Fitting a minibinder to a DUF1579 protein

How does a small helical protein grip a surface that mixes oily and polar groups? On this target, a DUF1579 domain-containing protein from an Acidobacteriota bacterium, loops rich in methionine, proline and tryptophan border strands bearing both kinds of side chain. A binder must cover the nonpolar patches without stranding polar groups away from water.

Target sequence: MQMEMPKVQEQHRRLEKLAGSWVGEETLSPSPWDPKGGPAMGKIEARVGLDGFFLISDYVQERNGKVSYRGHGVYGYDQKQGRWTMHWFDNMGMGCTGVALGIWEGDKLIFQSQGEMGHGRFTYTFLADGRHNFKLENSMDGKNWQLFMELIRVSSETTKVAQSSWPREA

Starting binder, 79 residues: MSIVRGRLPTPEELAEILESDASKEELARIFRAVSPLLTRSFLMTAYSLPDLTDDDRAEIVAEFQEQRRLFIELGRRAR

Predicted starting complex, target first:
Amino acid sequence: MQMEMPKVQEQHRRLEKLAGSWVGEETLSPSPWDPKGGPAMGKIEARVGLDGFFLISDYVQERNGKVSYRGHGVYGYDQKQGRWTMHWFDNMGMGCTGVALGIWEGDKLIFQSQGEMGHGRFTYTFLADGRHNFKLENSMDGKNWQLFMELIRVSSETTKVAQSSWPREA
Amino acid sequence: MSIVRGRLPTPEELAEILESDASKEELARIFRAVSPLLTRSFLMTAYSLPDLTDDDRAEIVAEFQEQRRLFIELGRRAR
Repeated sequence: MQMEMPKVQEQHRRLEKLAGSWVGEETLSPSPWDPKGGPAMGKIEARVGLDGFFLISDYVQERNGKVSYRGHGVYGYDQKQGRWTMHWFDNMGMGCTGVALGIWEGDKLIFQSQGEMGHGRFTYTFLADGRHNFKLENSMDGKNWQLFMELIRVSSETTKVAQSSWPREA
Repeated sequence: MSIVRGRLPTPEELAEILESDASKEELARIFRAVSPLLTRSFLMTAYSLPDLTDDDRAEIVAEFQEQRRLFIELGRRAR
């Protein structure tokens, strides 16, 4: 059987909606370690990488003028499963979170992950004006969902200066 | 045990439960009440608290990992 060279498909190009520099005001839900929750600022630098097959994202969370949490996301598409994929890495020292599998329904890109302690759901809703909503939910049983975080992300006006200060891939 | 109202059991409390005569049904009830609280998303909020030192954050992550280890064992026995 003759193998055809892989080509970037519409599913890969759709991930370009996440590319760019983004800022969003975050309101973190109360939790066992942070019973009041509170405000934070999420800052993202994301780019198309690996010849168009992936979207690569760097996230920092700023709280009271300090950045302590940093994450790195790699978004793709698994042709065999017909699902978008997301792998997340961060500086908490617990290794990769594993793959989340996604579906795209209209203006929504919805990822789910599953582990021994339950499920995560990450929803991007793309708005007509170029912003997007991001929602992060947790569930014990995959049926009843608790909101952890929800915010609107907008393109950053400080992106040109801030881009030189983001971690380099390498 | 009345600890499930928004507070995580400590590793010591989980160990005590594992050493008890609790039935599989009681363990399953505890497992369902606590498992939503032991998530990486919630750990991120502790990790992100601005007034913590790097040592404080490391201590929180270590406690979280021990809580998860004991809690997975509790879930195993509940089956």

All structures and binding effects here are computed rather than measured, and may be mistaken. Each round mutates the template, meaning the best binder so far.

Q: True or false: L37A with R40P strengthens predicted binding.

A: False; predicted binding weakens, and the template stays. Leu37, in binder helix 2, rests on target Pro32. Arg40, in helix 3, forms a salt bridge with target Asp90 and lies against its Met92, Met94 and Thr97. The variant has no reliable pose, but alanine shortens a nonpolar contact, while proline removes the charge and may distort the helix.

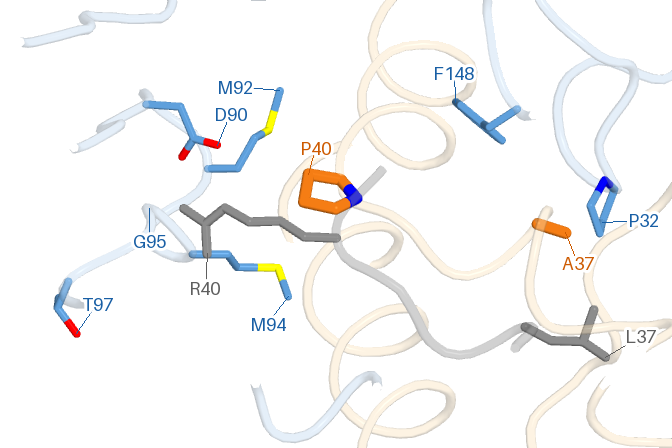
R40P and L37A near target Pro32, Asp90 and Met92, with old side chains gray, new ones orange and target residues blue. Here and below, any dashes link polar atoms that lie close in one sampled model; the text goes by what most predictions agree on, which may be fewer bonds.

Q: What does Y47F do to the modelled strength of the complex?

A: It strengthens it, and Phe47 enters the template. This helix 3 ring still touches target Ser68, Tyr69, Asn91 and Met92, but loses its hydrogen bond to the Asn91 backbone. Perhaps that bond did not repay the cost of taking a hydroxyl out of water.

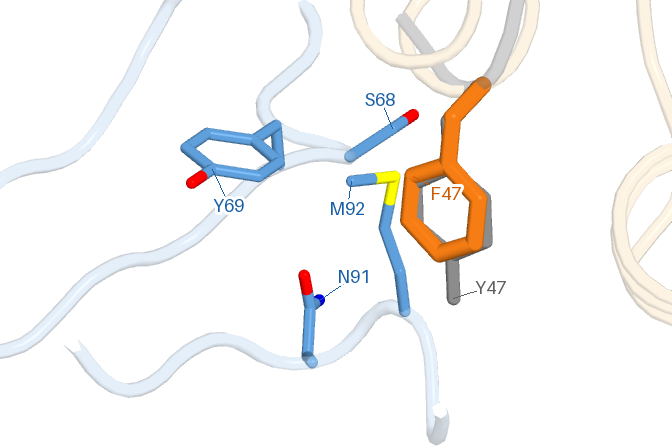
Y47F beside target Ser68, Tyr69, Asn91 and Met92.

Q: Imagine the template with L37S and F42N. How would its predicted affinity compare?

A: It is far lower, so neither is kept. Binder Leu37 and helix 3's Phe42 both meet target Pro32, and Phe42 also reaches its Trp33 and Phe148. Making both polar may strip too much cover from this patch, though no dependable pose emerges to check.

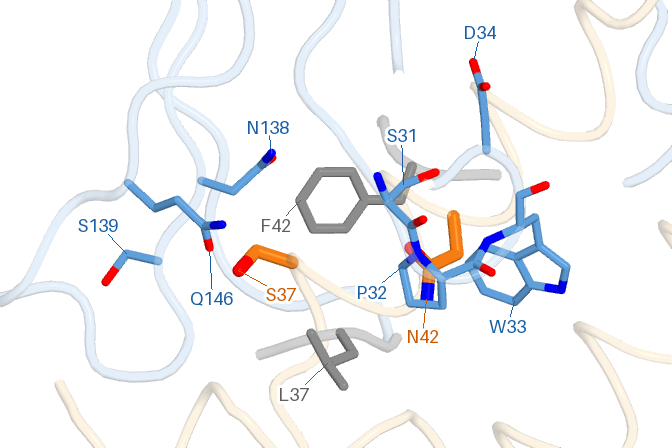
F42N and L37S, overlaid on the earlier pose, near target Pro32 and Trp33.

Q: Should F47Y with L52P be considered a predicted gain of binding?

A: No, it is a large loss, with no credible pose. Position 47 regains the less favored hydroxyl, and binder Leu52, a loop residue grazing target Lys66, becomes proline. Since the starting design docks with Tyr47, a constrained loop may add to the damage.

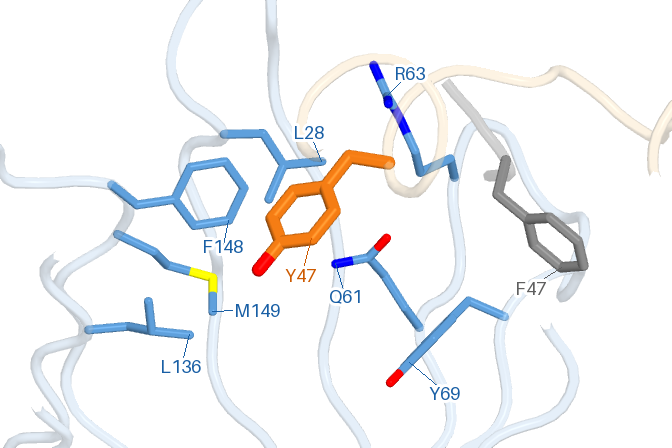
F47Y, overlaid on the earlier pose, near target Gln61, Arg63 and Tyr69.

Q: Would P36N, L43H and L49F together help or hurt the modelled interaction?

A: They hurt badly, leaving the pose uncertain. Binder Pro36 in helix 2 only brushes target Met140, as loop residue Leu49 does target Trp33. Helix 3's Leu43 nestles against target Met92 and Met94, where polar histidine seems a poor fit, though any of these mutations could be responsible.

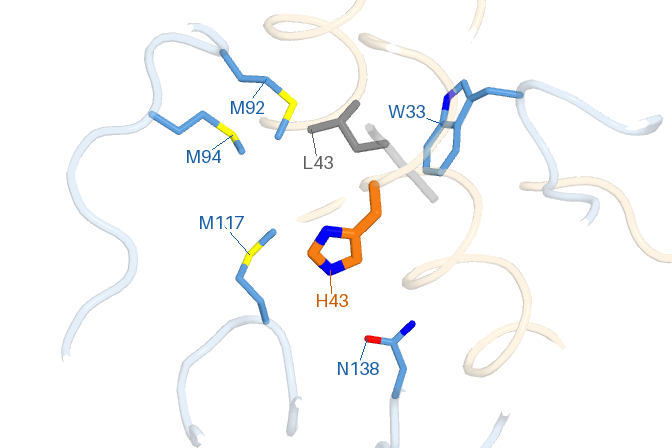
L43H, overlaid on the earlier pose, near target Met92 and Met94.

Q: True or false: R40P with A46G strengthens predicted binding.

A: False; it becomes far weaker, and no pose is trustworthy. Proline again cannot pair with target Asp90, and glycine removes the methyl that binder Ala46 sets against target Trp33. Both might also loosen helix 3.

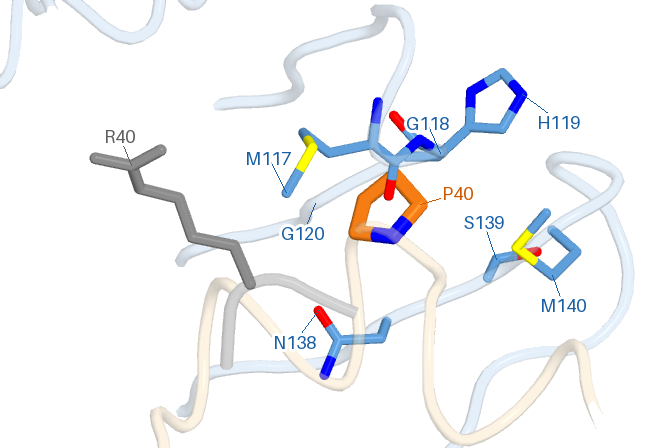
R40P, overlaid on the earlier pose, with target Met117, Asn138 and Met140.

Q: What does P36W do to the computed strength of the complex?

A: It weakens it greatly. Binder Pro36 makes only glancing contact with target Met140 and Gln146. Tryptophan may be too bulky here, or proline may shape the end of helix 2; without a reliable pose, both remain guesses.

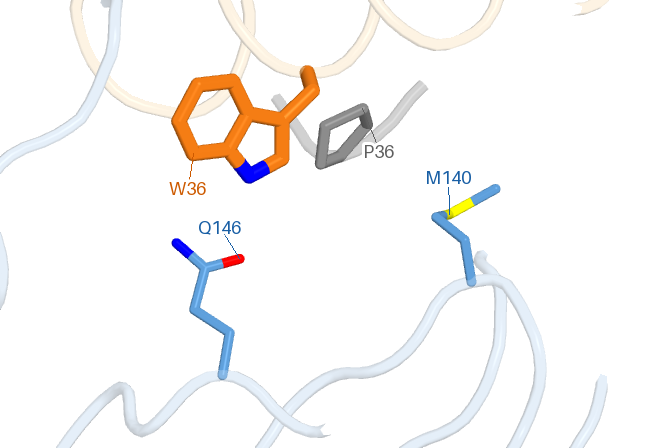
P36W beside target Met140 and Gln146.

Q: Imagine the template with L37S, I60L and Q65E. How would its predicted affinity compare?

A: It is much lower, with no convincing pose. Serine removes the leucine covering target Pro32. In binder helix 4, Ile60 skims target Trp33 and Gln65 lies against target Met94. This round cannot apportion the blame.

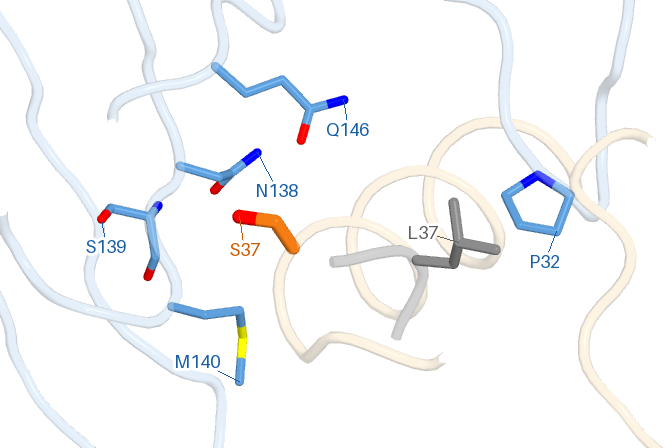
L37S, overlaid on the earlier pose, near target Pro32, Asn138 and Met140.

Q: Should E63L be considered a predicted gain of binding?

A: No, it loses heavily and has no settled pose. Glu63, in binder helix 4, makes no persistent target contact in this template, so the contacts do not explain the result.

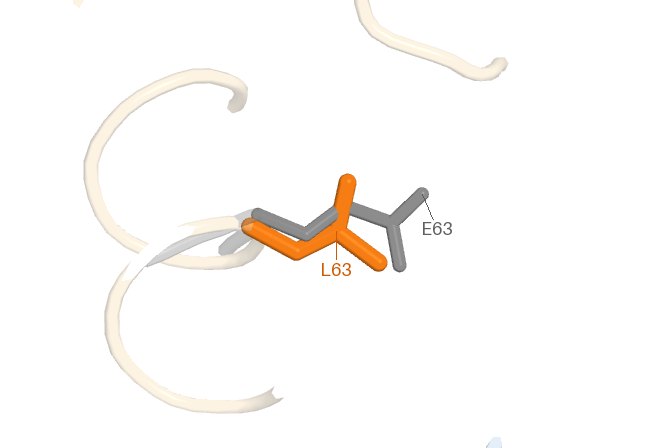
E63L, with no target residue near enough to draw.

Q: Would F42N with L49N help or hurt the modelled interaction?

A: They help greatly, and both join the template. Binder Asn42 covers less than phenylalanine did but still meets target Pro32 and Trp33. Asn49 turns leucine's faint contact into a hydrogen bond to the target's Trp33 backbone and packing against its Asp34. Binder Ser48 and Pro50 also gain contacts with target Arg63.

An amide plausibly suits this loop's exposed backbone, although neither mutation is tested alone. F42N also appeared in the third round's loss, so its companions evidently matter.

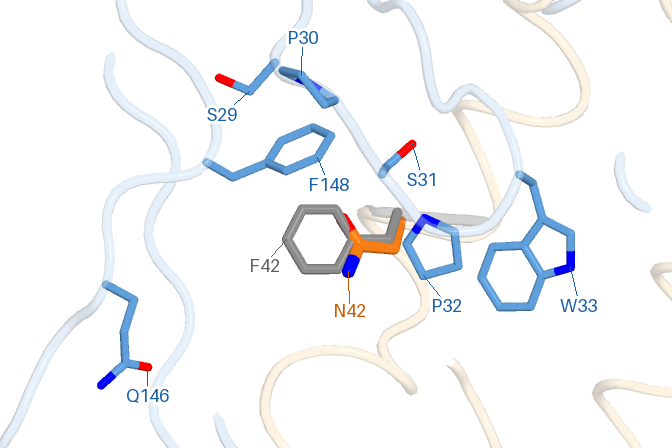
F42N beside target Ser31, Pro32, Trp33 and Phe148.

Q: True or false: I60L strengthens predicted binding.

A: False; it falls sharply, so Ile60 stays. Either side chain touches target Trp33, but with leucine, binder Phe47 loses target Ser68 and Tyr69. The different branching may alter how helix 4 supports helix 3.

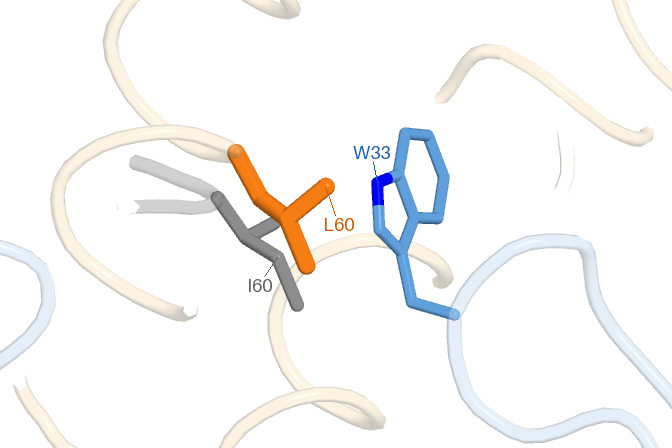
I60L beside target Trp33.

Q: What does S41N do to the modelled strength of the complex?

A: Nothing notable, and the template keeps Ser41. At this helix 3 position, both residues hydrogen-bond to target Asn138 and touch its Phe148. Asparagine also reaches target Leu136, apparently to little benefit.

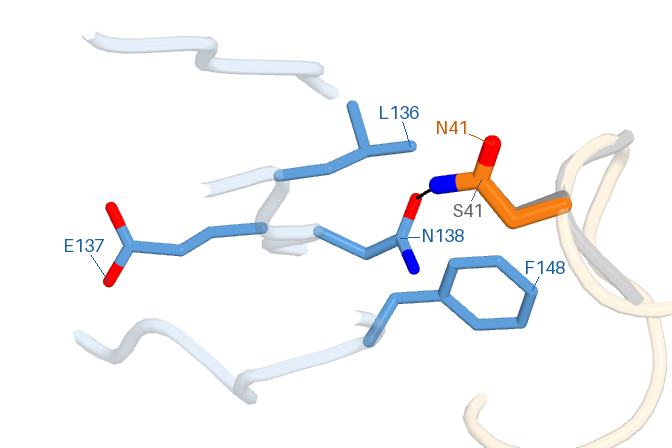
S41N beside target Leu136, Asn138 and Phe148.

Q: Imagine the template with S35L, R40K and S41I. How would its predicted affinity compare?

A: It is far lower, and all are discarded. Leu35 in binder helix 2 adds contact with target Met117. However, Lys40 loses the salt bridge to target Asp90 and the hydrogen bond to its Gly95 backbone, and Ile41 cannot bond to target Asn138. These polar losses probably outweigh the added packing, and a positive charge alone does not preserve arginine's contacts.

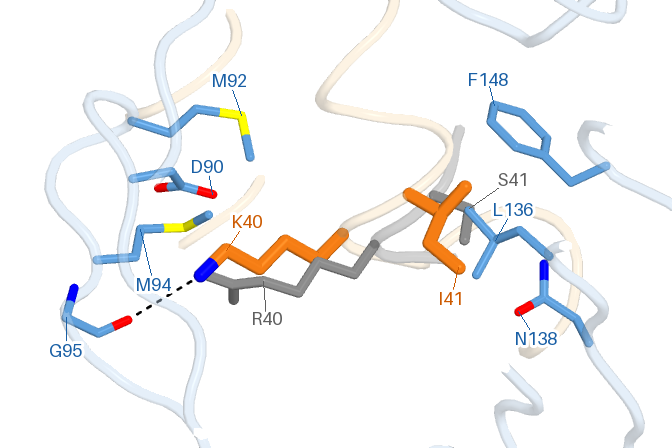
R40K and S41I near target Asp90, Gly95 and Asn138.

Q: Should S41N, T45N and A46G together be considered a predicted gain of binding?

A: Yes, and this helix 3 trio enters the template. Asn41 keeps the bond to target Asn138. Asn45 gives up threonine's hydrogen bond to target Ser31 but picks up its Leu28 while retaining Phe148. Gly46 only grazes target Trp33, and binder Asn42 gains target Ser31.

S41N alone was neutral, which points to the other mutations or the combination. Smaller residue 46 may let its neighbors settle closer.

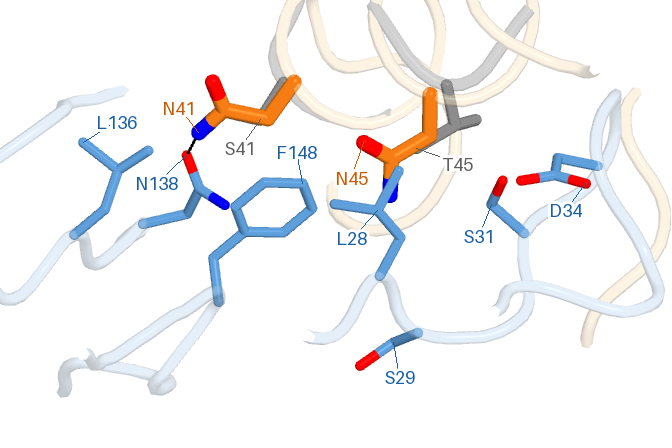
T45N and S41N near target Leu28, Ser31, Asn138 and Phe148.

Q: Would L8S, N45Y and F71K together help or hurt the modelled interaction?

A: They hurt severely, and no pose is dependable. Binder loop residue Leu8 covers target Pro32 and Trp33, while helix 4's Phe71 leans on target Met117. Polar replacements probably serve these patches poorly, and Tyr45 may crowd target Leu28 and Phe148. The effects cannot be separated.

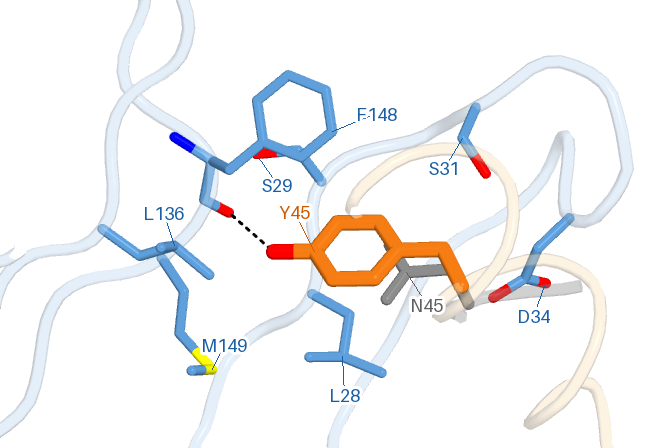
N45Y near target Leu28, Ser31 and Phe148.

Q: True or false: Q65E strengthens predicted binding.

A: False; it is essentially unchanged, and Gln65 stays. The similarly shaped glutamate still lies against target Met94, suggesting that this contact tolerates a charge. Q65E therefore seems an unlikely culprit in the eighth round.

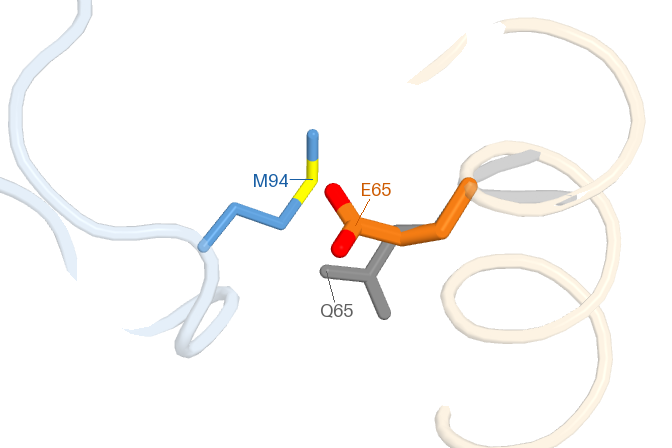
Q65E beside target Met94.

Q: What do V4F and L37S do to the computed strength of the complex?

A: They weaken it, so the template stands. Binder loop position 4 has no lasting target contact either way. Ser37 leaves target Pro32 and hydrogen-bonds to its Asn138 and the backbones of its Met117 and His119. The pose shifts, and binder Leu8 loses target Pro32 and Trp33. The new bonds apparently fail to compensate for the lost nonpolar packing.

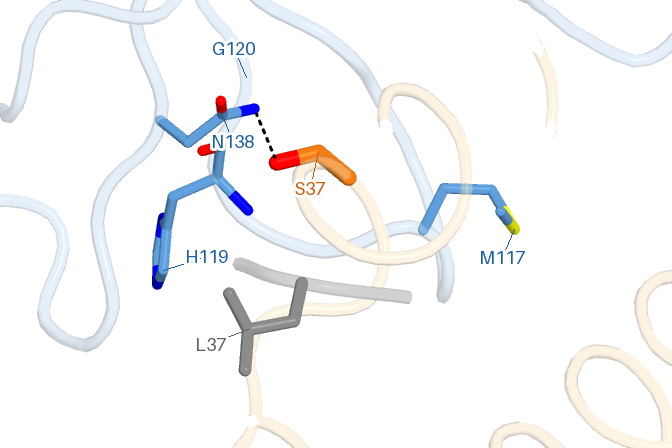
L37S, with the old binder overlaid on the new pose, near target Met117, His119 and Asn138.

Q: Imagine the template with N45D. How would its predicted affinity compare?

A: It is far lower, with no reliable pose, and Asn45 stays. Aspartate has nearly the same shape but places a negative charge against target Leu28 and Phe148, near its Asp34. Burying that charge is the likely cost.

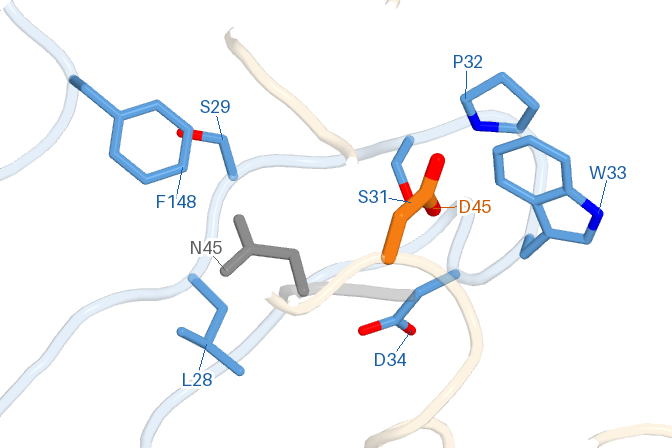
N45D near target Leu28, Asp34 and Phe148.

The best design overall comes from the fourteenth round and carries S41N, F42N, T45N, A46G, Y47F and L49N. It is predicted to bind far better than the starting binder, with a confidently modelled interface.

Final binder: MSIVRGRLPTPEELAEILESDASKEELARIFRAVSPLLTRNNLMNGFSNPDLTDDDRAEIVAEFQEQRRLFIELGRRAR

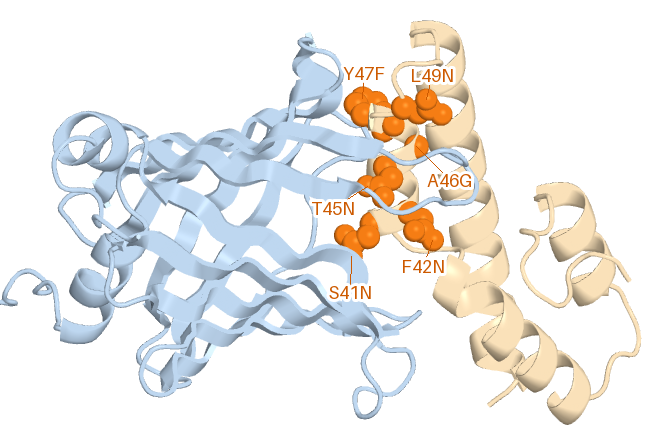
The final complex, target pale blue and binder pale orange, with side chains that differ from the start as orange spheres.

What does this target want? The predictions favor a central helix 3 with arginine at 40 for target Asp90, a small hydrogen-bonding residue at 41 for target Asn138, and a neutral residue of modest size at 45. They favor phenylalanine over tyrosine at 47, and asparagines at 42 and 49, tested as a pair, along the target's Pro32 to Asp34 loop.

Around these, the favored design keeps Leu8, Leu37 and Ile60 against target Pro32 or Trp33, and Leu43 and Phe71 against the target's methionines, though only Ile60 was tested alone. The predictions argue against tryptophan at 36, aspartate at 45 and leucine at 60 or 63. Every variant replacing Leu37 or Arg40 also fares worse, although always with other mutations present.